A valine on a helix of the target, a bacterial CBS domain-containing protein, lay at the heart of the binding site, where the second and fourth helices of a 71-residue minibinder closed around it. All structures and outcomes described here were predicted by computation, and none was measured experimentally.

The target sequence was: MPKISEVMSRDVQTVTPESTAQEAAGFMLQADAGAIPVTEGERVIGMITDRDIAVRGVAEGRGPDTPVRELMTDGVVTAREDDDIEDIAIRMSDEQVRRMPIVDQNEKLVGIVSLADVSRSDQGEAASVALGGVTDPGGQHNQSEEQGGAERQPS

The starting binder sequence was: MSFFEEVKEEYREFLKENGIEEDEDDIKDVAYIYELLNEIGFISIEDLKEIFKKAKSKENLVELLNEFFEQ

Here is the predicted structure of the unmutated complex.
Amino acid sequence: MPKISEVMSRDVQTVTPESTAQEAAGFMLQADAGAIPVTEGERVIGMITDRDIAVRGVAEGRGPDTPVRELMTDGVVTAREDDDIEDIAIRMSDEQVRRMPIVDQNEKLVGIVSLADVSRSDQGEAASVALGGVTDPGGQHNQSEEQGGAERQPS
Amino acid sequence: MSFFEEVKEEYREFLKENGIEEDEDDIKDVAYIYELLNEIGFISIEDLKEIFKKAKSKENLVELLNEFFEQ
Repeated sequence: MPKISEVMSRDVQTVTPESTAQEAAGFMLQADAGAIPVTEGERVIGMITDRDIAVRGVAEGRGPDTPVRELMTDGVVTAREDDDIEDIAIRMSDEQVRRMPIVDQNEKLVGIVSLADVSRSDQGEAASVALGGVTDPGGQHNQSEEQGGAERQPS
Repeated sequence: MSFFEEVKEEYREFLKENGIEEDEDDIKDVAYIYELLNEIGFISIEDLKEIFKKAKSKENLVELLNEFFEQ
């Protein structure tokens, strides 16, 4: 069975809890992604998302200098580098996440995979289609458990 | 008018229309945050204006933003 390590990116852009919202957004731009892993040392402790920045800035009056620890999403869904691609595709669909950090047996961050990476493989594509997949328009952000509303906004 | 100034004006109007205290430091912080998100392509001024016009409280604004980012 093909393993997630065969498709994951090993060049992972991360921030720390002490990074600012502005720094996190810069990494989002570089990665072309709305979610960046937050690490302490080599361990993934959470994710910071464009939603976190937007919503908590309004709710709590927080500006771009706010530390990521104050904005980030609790609870991160991770996978192991020896997990099967098909299983990860299903899990990303179930968890409604577009990016998933990959860790080793010591919980150290070793990679990251996007839904696009998984979907391009034969195994991930078949699993995603069968489950009705994360490819639906509906605004996928990060590791949070809850899906956003269906109210579409024109762009 | 710059994106920053447009957001400040729209957010200030939202606060005023709903009887919420207009704290200038908060207004600036909100404008900086949305300028940042706009620069990286995650939200447009048109979307923000519509969201601010729909919102009836800070709590409702948070709900609308959650729906926009599809949390």

That valine, Val58, was met by binder Val30, Tyr34, Leu61 and Leu65. Each design below introduced mutations into the parent sequence, meaning the best binder up to that point.

With p.Asp29Ser and p.Gln71His, the binder was predicted to rank alongside the parent sequence, which was retained. Asp29 had rested against target Arg62 and Gly63, whereas serine only grazed Gly63 and Pro64 in a shifted pose. Position 71 made no lasting contact in either form.

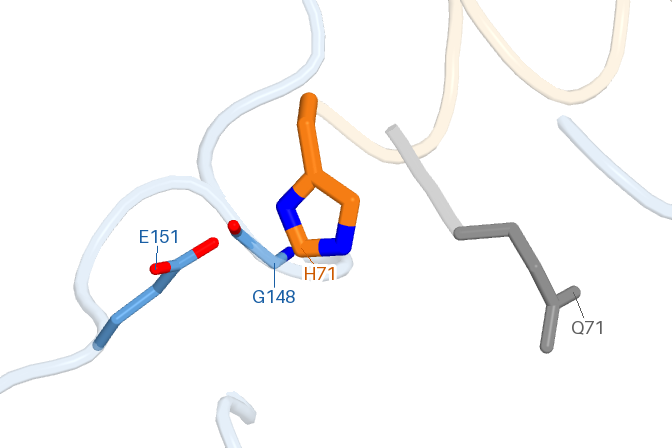
The p.Gln71His site near target Gly148 and Glu151, with the old binder overlaid on the new pose (old side chain gray, new orange, target residues blue). The close-ups each come from a single predicted structure, whose polar contacts are dashed; a bond that most other predictions lack is treated as absent in the text.

When the binder took on p.Asp26Ser and p.Glu70Ser, its predicted engagement with the target was enhanced, and both mutations were carried forward. The serines gave up contact with target Gly61 and a faint touch on Gln140 and His141, respectively. The pose shifted, and binder Lys58 gained a hydrogen bond to the backbone of target Val58, so the benefit may have been indirect.

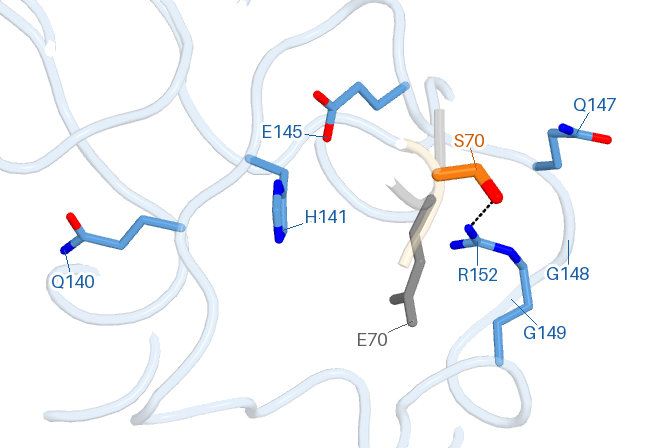
The p.Glu70Ser site, with target residues including Gln140, His141 and Glu145.

Placed in this parent sequence, p.Lys58Gly shifted computed binding unfavorably. Glycine lost both the hydrogen bond and the packing against target Val58, and binder Ile40 parted from target Met28. These losses, perhaps with glycine's tendency to loosen helices, offered a plausible explanation.

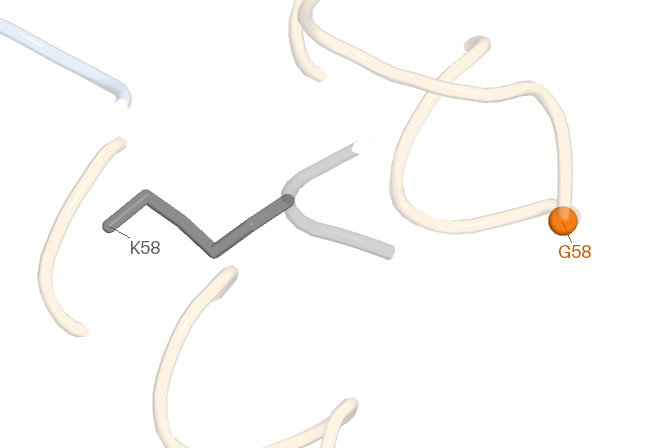
The p.Lys58Gly site, with the old binder overlaid on the new pose.

With p.Tyr34Phe, the binder was predicted to rank above the parent sequence, and replaced it. Removing the hydroxyl eliminated a hydrogen bond to the backbone of target Ala54, but the ring still lay against Ala54 and Val58. On this nonpolar patch, the bond may not have repaid the cost of stripping water from the hydroxyl.

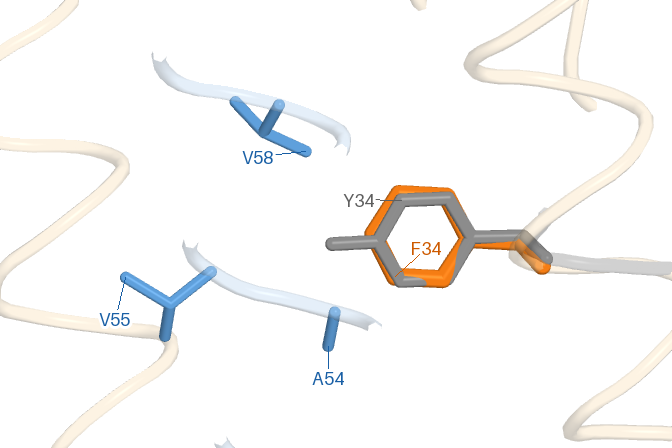
The p.Tyr34Phe site beside target Ala54, Val55 and Val58.

On acquiring p.Glu22Arg and p.Ser26Leu, the binder showed greatly impaired engagement in the model. Arginine lost a marginal contact with target Val58, while leucine settled against target Gly61, which serine had only brushed. Binder Lys58 also left target Val58, and binder Asp29 left target Arg62, suggesting a disturbance beyond the mutated positions.

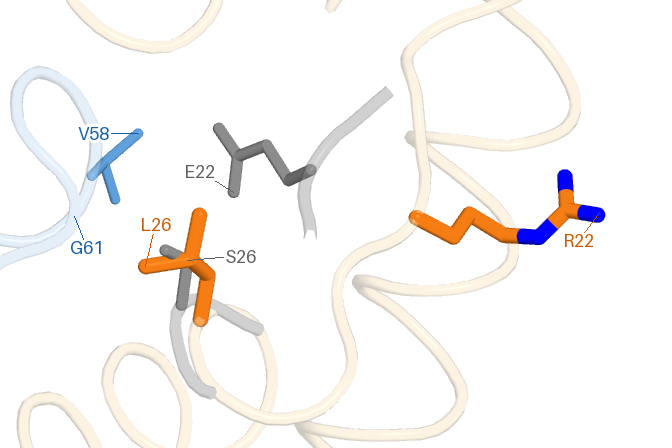
The p.Ser26Leu and p.Glu22Arg sites with target Val58 and Gly61.

Together, p.Glu22Pro, p.Asp29Arg and p.Phe42Lys shifted predicted binding favorably, and all entered the parent sequence. Pro22 had no stable target contact. Arg29 kept the contacts with target Arg62 and Gly63 and added Gly61, hydrogen bonding to its backbone. Lys42 relinquished phenylalanine's contacts with target Met28, Ala33 and Gly34 but stayed against Asp50, where its positive charge may have been welcome. Binder Lys58 lost its backbone hydrogen bond, which therefore appeared dispensable. The gain could not be assigned to any one mutation.

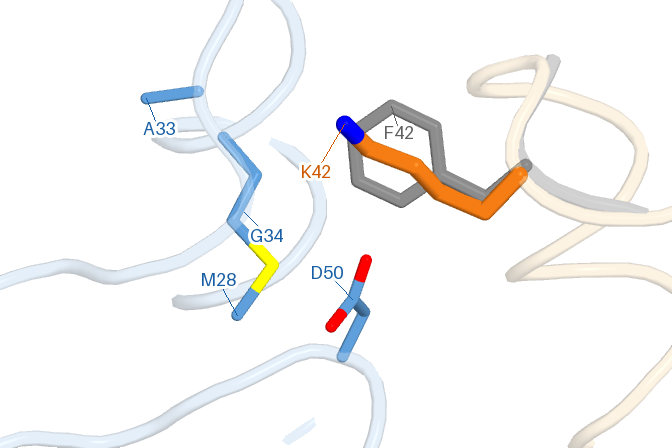
The p.Phe42Lys site with target Met28, Ala33, Gly34 and Asp50.

With p.Ile40Asp and p.Val62Lys, the binder was expected to rank far below the parent sequence. Ile40 had covered target Ala25, Met28 and Leu29, and Val62 had met target Ala59. The variant could not be placed reliably, so its contacts were unknown, although burying charges against these nonpolar residues would probably be costly.

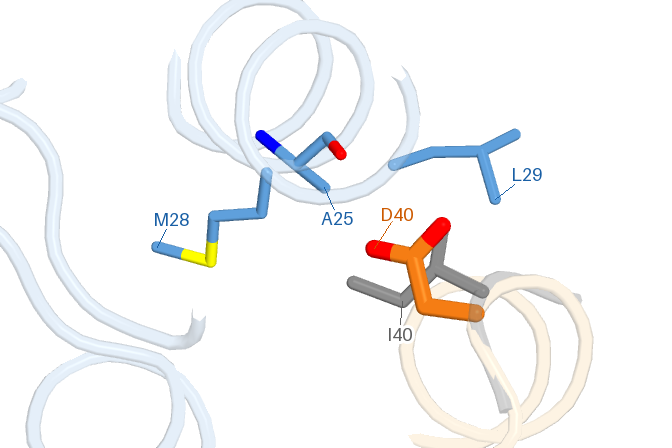
The p.Ile40Asp site, overlaid on the earlier pose, with target Ala25, Met28 and Leu29.

When the binder took on p.Lys42Tyr alone, modelled engagement was severely impaired. Lysine had contacted only target Asp50, whereas tyrosine also reached Met28, Ala33 and Gly34 and hydrogen bonded to the Ala33 backbone. The added contacts did not explain the decline. Since phenylalanine had occupied the same patch, one inference was that a positive charge near Asp50 served better than an aromatic ring.

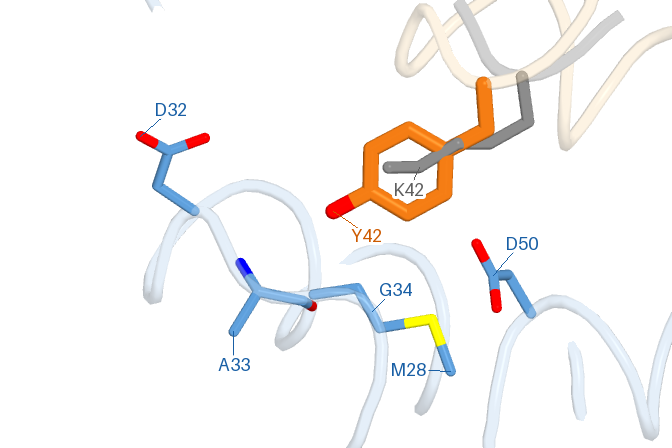
The p.Lys42Tyr site with target Met28, Asp32, Ala33, Gly34 and Asp50.

Introducing p.Tyr32Phe and p.Val62Ala moved computed binding in an unfavorable direction. Either ring at position 32 lay against target Pro64, but alanine lost valine's contact with target Ala59 and only skimmed Val55. Reduced nonpolar packing was a possible cause, though the missing tyrosine hydroxyl could also have mattered.

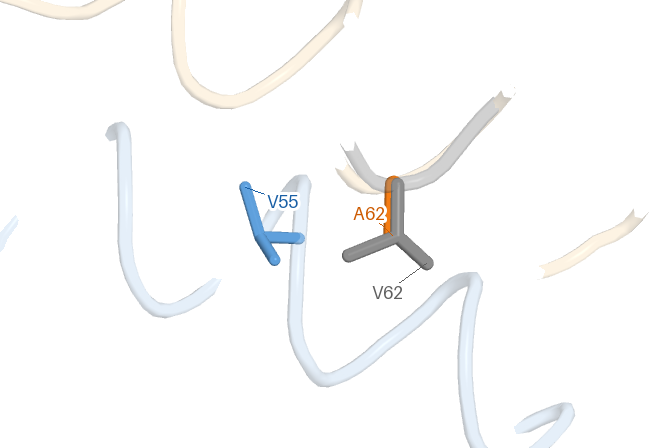
The p.Val62Ala site near target Val55, with the old binder overlaid on the new pose.

The design bearing p.Tyr32Phe and p.Ile40Asn was predicted to fall far below the parent sequence. Phe32 again stayed on target Pro64. Asn40 hydrogen bonded to the backbone of target Ala25 and kept Leu29 but lost Met28, while binder Ile33 and Leu37 separated from target Pro64 and Ile53, respectively. A polar amide seemed a poor substitute for isoleucine here, although it was not tested alone.

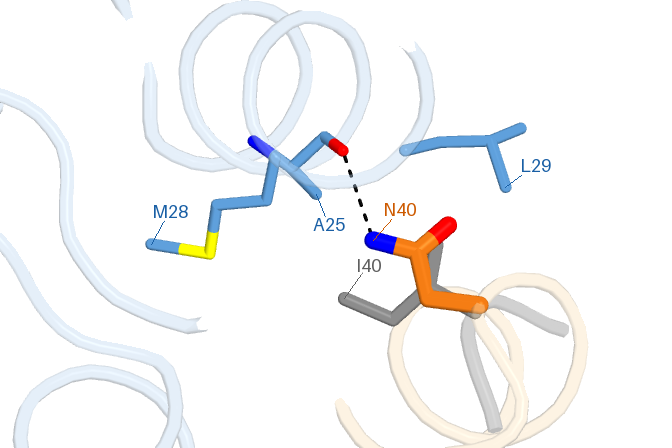
The p.Ile40Asn site with target Ala25, Met28 and Leu29.

Once the binder carried p.Arg29Gly and p.Lys58Asn, its expected engagement was sharply reduced. Glycine lost arginine's hydrogen bond to target Gly61 and scarcely reached the rest of that loop. Asn58 exchanged lysine's packing against target Ala59 for a backbone hydrogen bond. Both mutations removed long, positively charged side chains that favor helices, and either could have contributed.

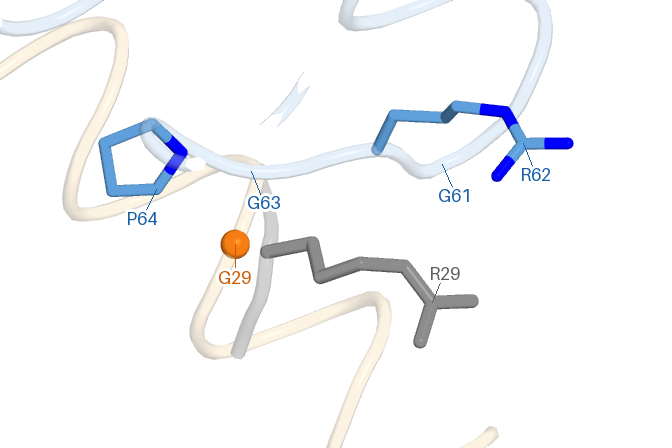
The p.Arg29Gly site with target Gly61, Arg62, Gly63 and Pro64.

In the parent sequence, p.Phe34Leu and p.Leu36Phe produced a large unfavorable shift in predicted binding. Leu34 preserved the contact with target Val58, while Phe36 kept target Gln22 but traded Ala25 for Pro64. A new hydrogen bond from binder Lys58 to the backbone of target Ala59 did not compensate. Both positions remained hydrophobic, which suggested that shape mattered.

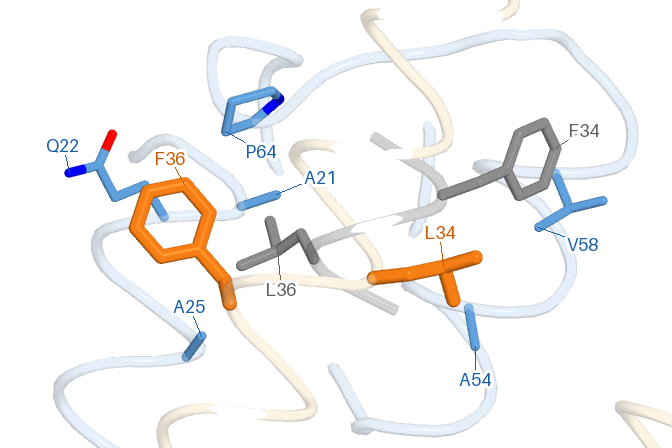
The p.Leu36Phe and p.Phe34Leu sites, with target residues including Gln22, Ala25, Val58 and Pro64.

With p.Leu36Tyr alone, the binder ranked far below the parent sequence in the predictions. Tyrosine hydrogen bonded to target Gln22 but lost leucine's contact with Ala25. Binder Arg29, Leu37 and Ile40 also lost packing against target Gly61, Ile53 and Ala25, respectively. An aromatic ring was probably too bulky here, consistent with the preceding design.

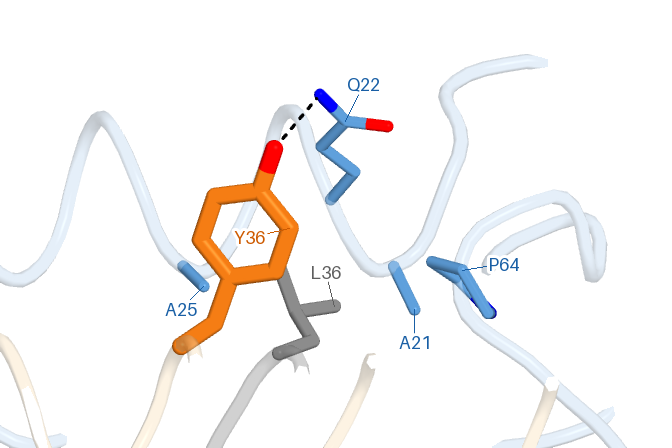
The p.Leu36Tyr site with target Ala21, Gln22, Ala25 and Pro64.

When the binder acquired p.Val62Tyr and p.Leu65Tyr, computed engagement was greatly weakened. The original side chains had fitted against target Ala59 and Val58, respectively, and no trustworthy arrangement emerged for the variant. The large rings may have left too little room for the helices to meet.

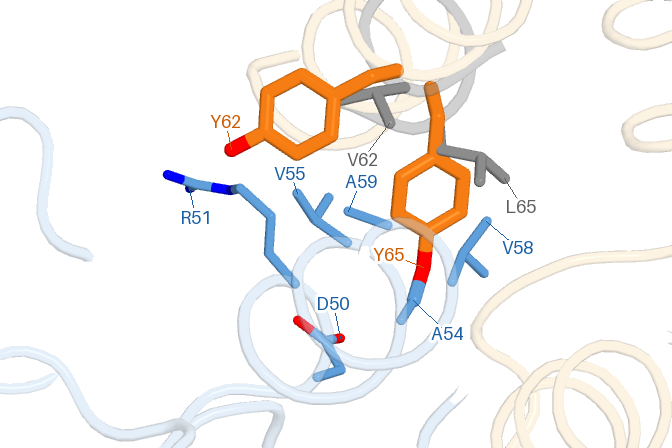
The p.Val62Tyr and p.Leu65Tyr sites, with target residues including Ala54, Val55, Val58 and Ala59.

Combining p.Leu37Ser, p.Asn66Tyr and p.Gln71Tyr shifted modelled binding strongly for the worse. Leu37 had contacted target Asp50, Ile53 and Ala54, whereas serine merely brushed Ala54. Tyr66 kept target Val55 and added a hydrogen bond to Arg51, and position 71 went from grazing target Arg98 to resting on Gln96. These peripheral gains apparently could not offset the loss of central packing, though the mutations were not separated.

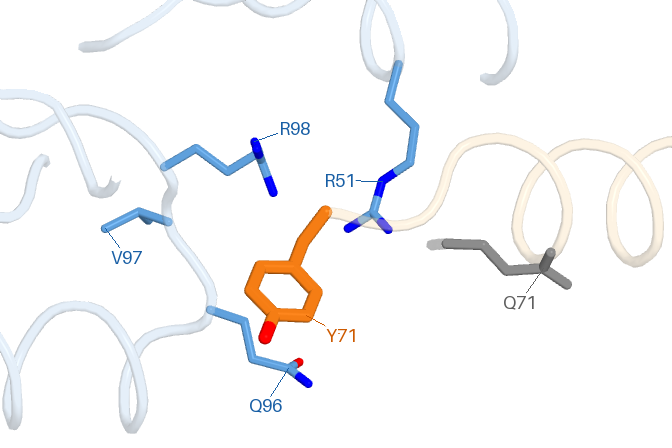
The p.Gln71Tyr site near target Arg51, Gln96, Val97 and Arg98, with the old binder overlaid on the new pose.

With p.Leu37Gly and p.Ile40Gln, the binder was predicted to rank far beneath the parent sequence. Its placement was too uncertain to assign contacts. Removing the leucine beside target Ile53 and Ala54, while bringing an amide to target Ala25, Met28 and Leu29, presumably broke up the hydrophobic binding face.

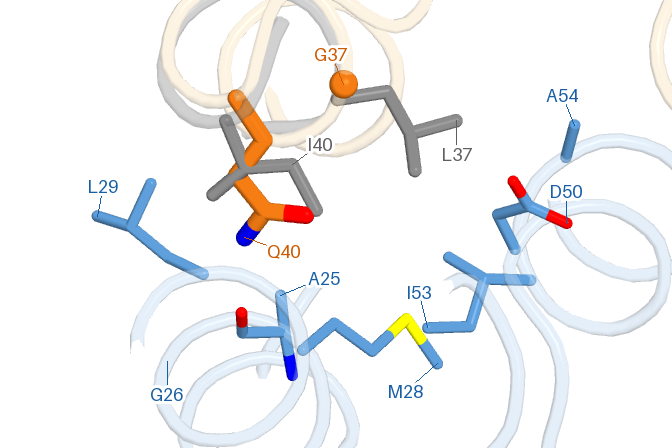
The p.Ile40Gln and p.Leu37Gly sites, overlaid on the earlier pose, with target residues including Ala25, Met28, Leu29, Ile53 and Ala54.

The best design in the series thus carried p.Glu22Pro, p.Asp26Ser, p.Asp29Arg, p.Tyr34Phe, p.Phe42Lys and p.Glu70Ser. It was predicted to rank far above the starting binder, with a confidently modelled interface in which binder Ser70 hydrogen bonded to target Arg51.

Its sequence was: MSFFEEVKEEYREFLKENGIEPDEDSIKRVAYIFELLNEIGKISIEDLKEIFKKAKSKENLVELLNEFFSQ

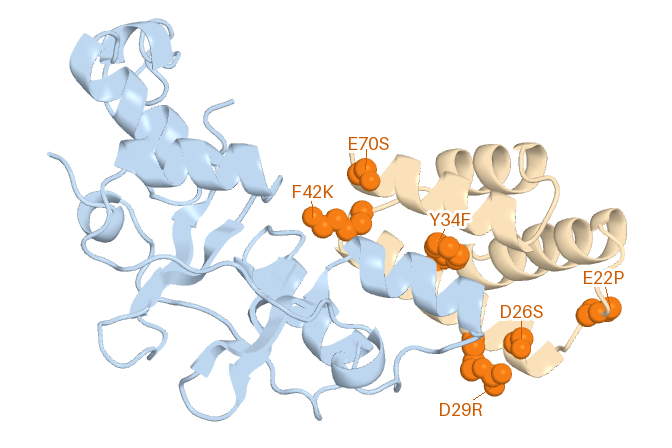
The whole final complex, with the target pale blue, the binder pale orange and side chains differing from the start as orange spheres.

Overall, the predictions favored a closely fitted hydrophobic face. On the binder's second helix, aliphatic Ile33, Leu36, Leu37 and Ile40 covered the target surface around Ala25, Leu29 and Ile53. Binder Val30, Leu61 and Leu65 surrounded target Val58 together with position 34, where phenylalanine was preferred to tyrosine, while binder Val62 met target Ala59 and binder Phe69 lay over target Asp50, Arg51 and Ala54. At the rim, the favored binder had long basic side chains: Arg29 by the target's Gly61 loop, Lys42 by target Asp50 and Lys58 by target Ala59.

The predictions disfavored tyrosine at binder positions 36 and 42 and glycine at 58. On the less direct evidence of combined mutations, they also disfavored small or polar residues at 37 and 40, and large rings at 62 and 65. Added hydrogen bonds generally did not rescue designs that had lost nonpolar fit or a well-placed charge.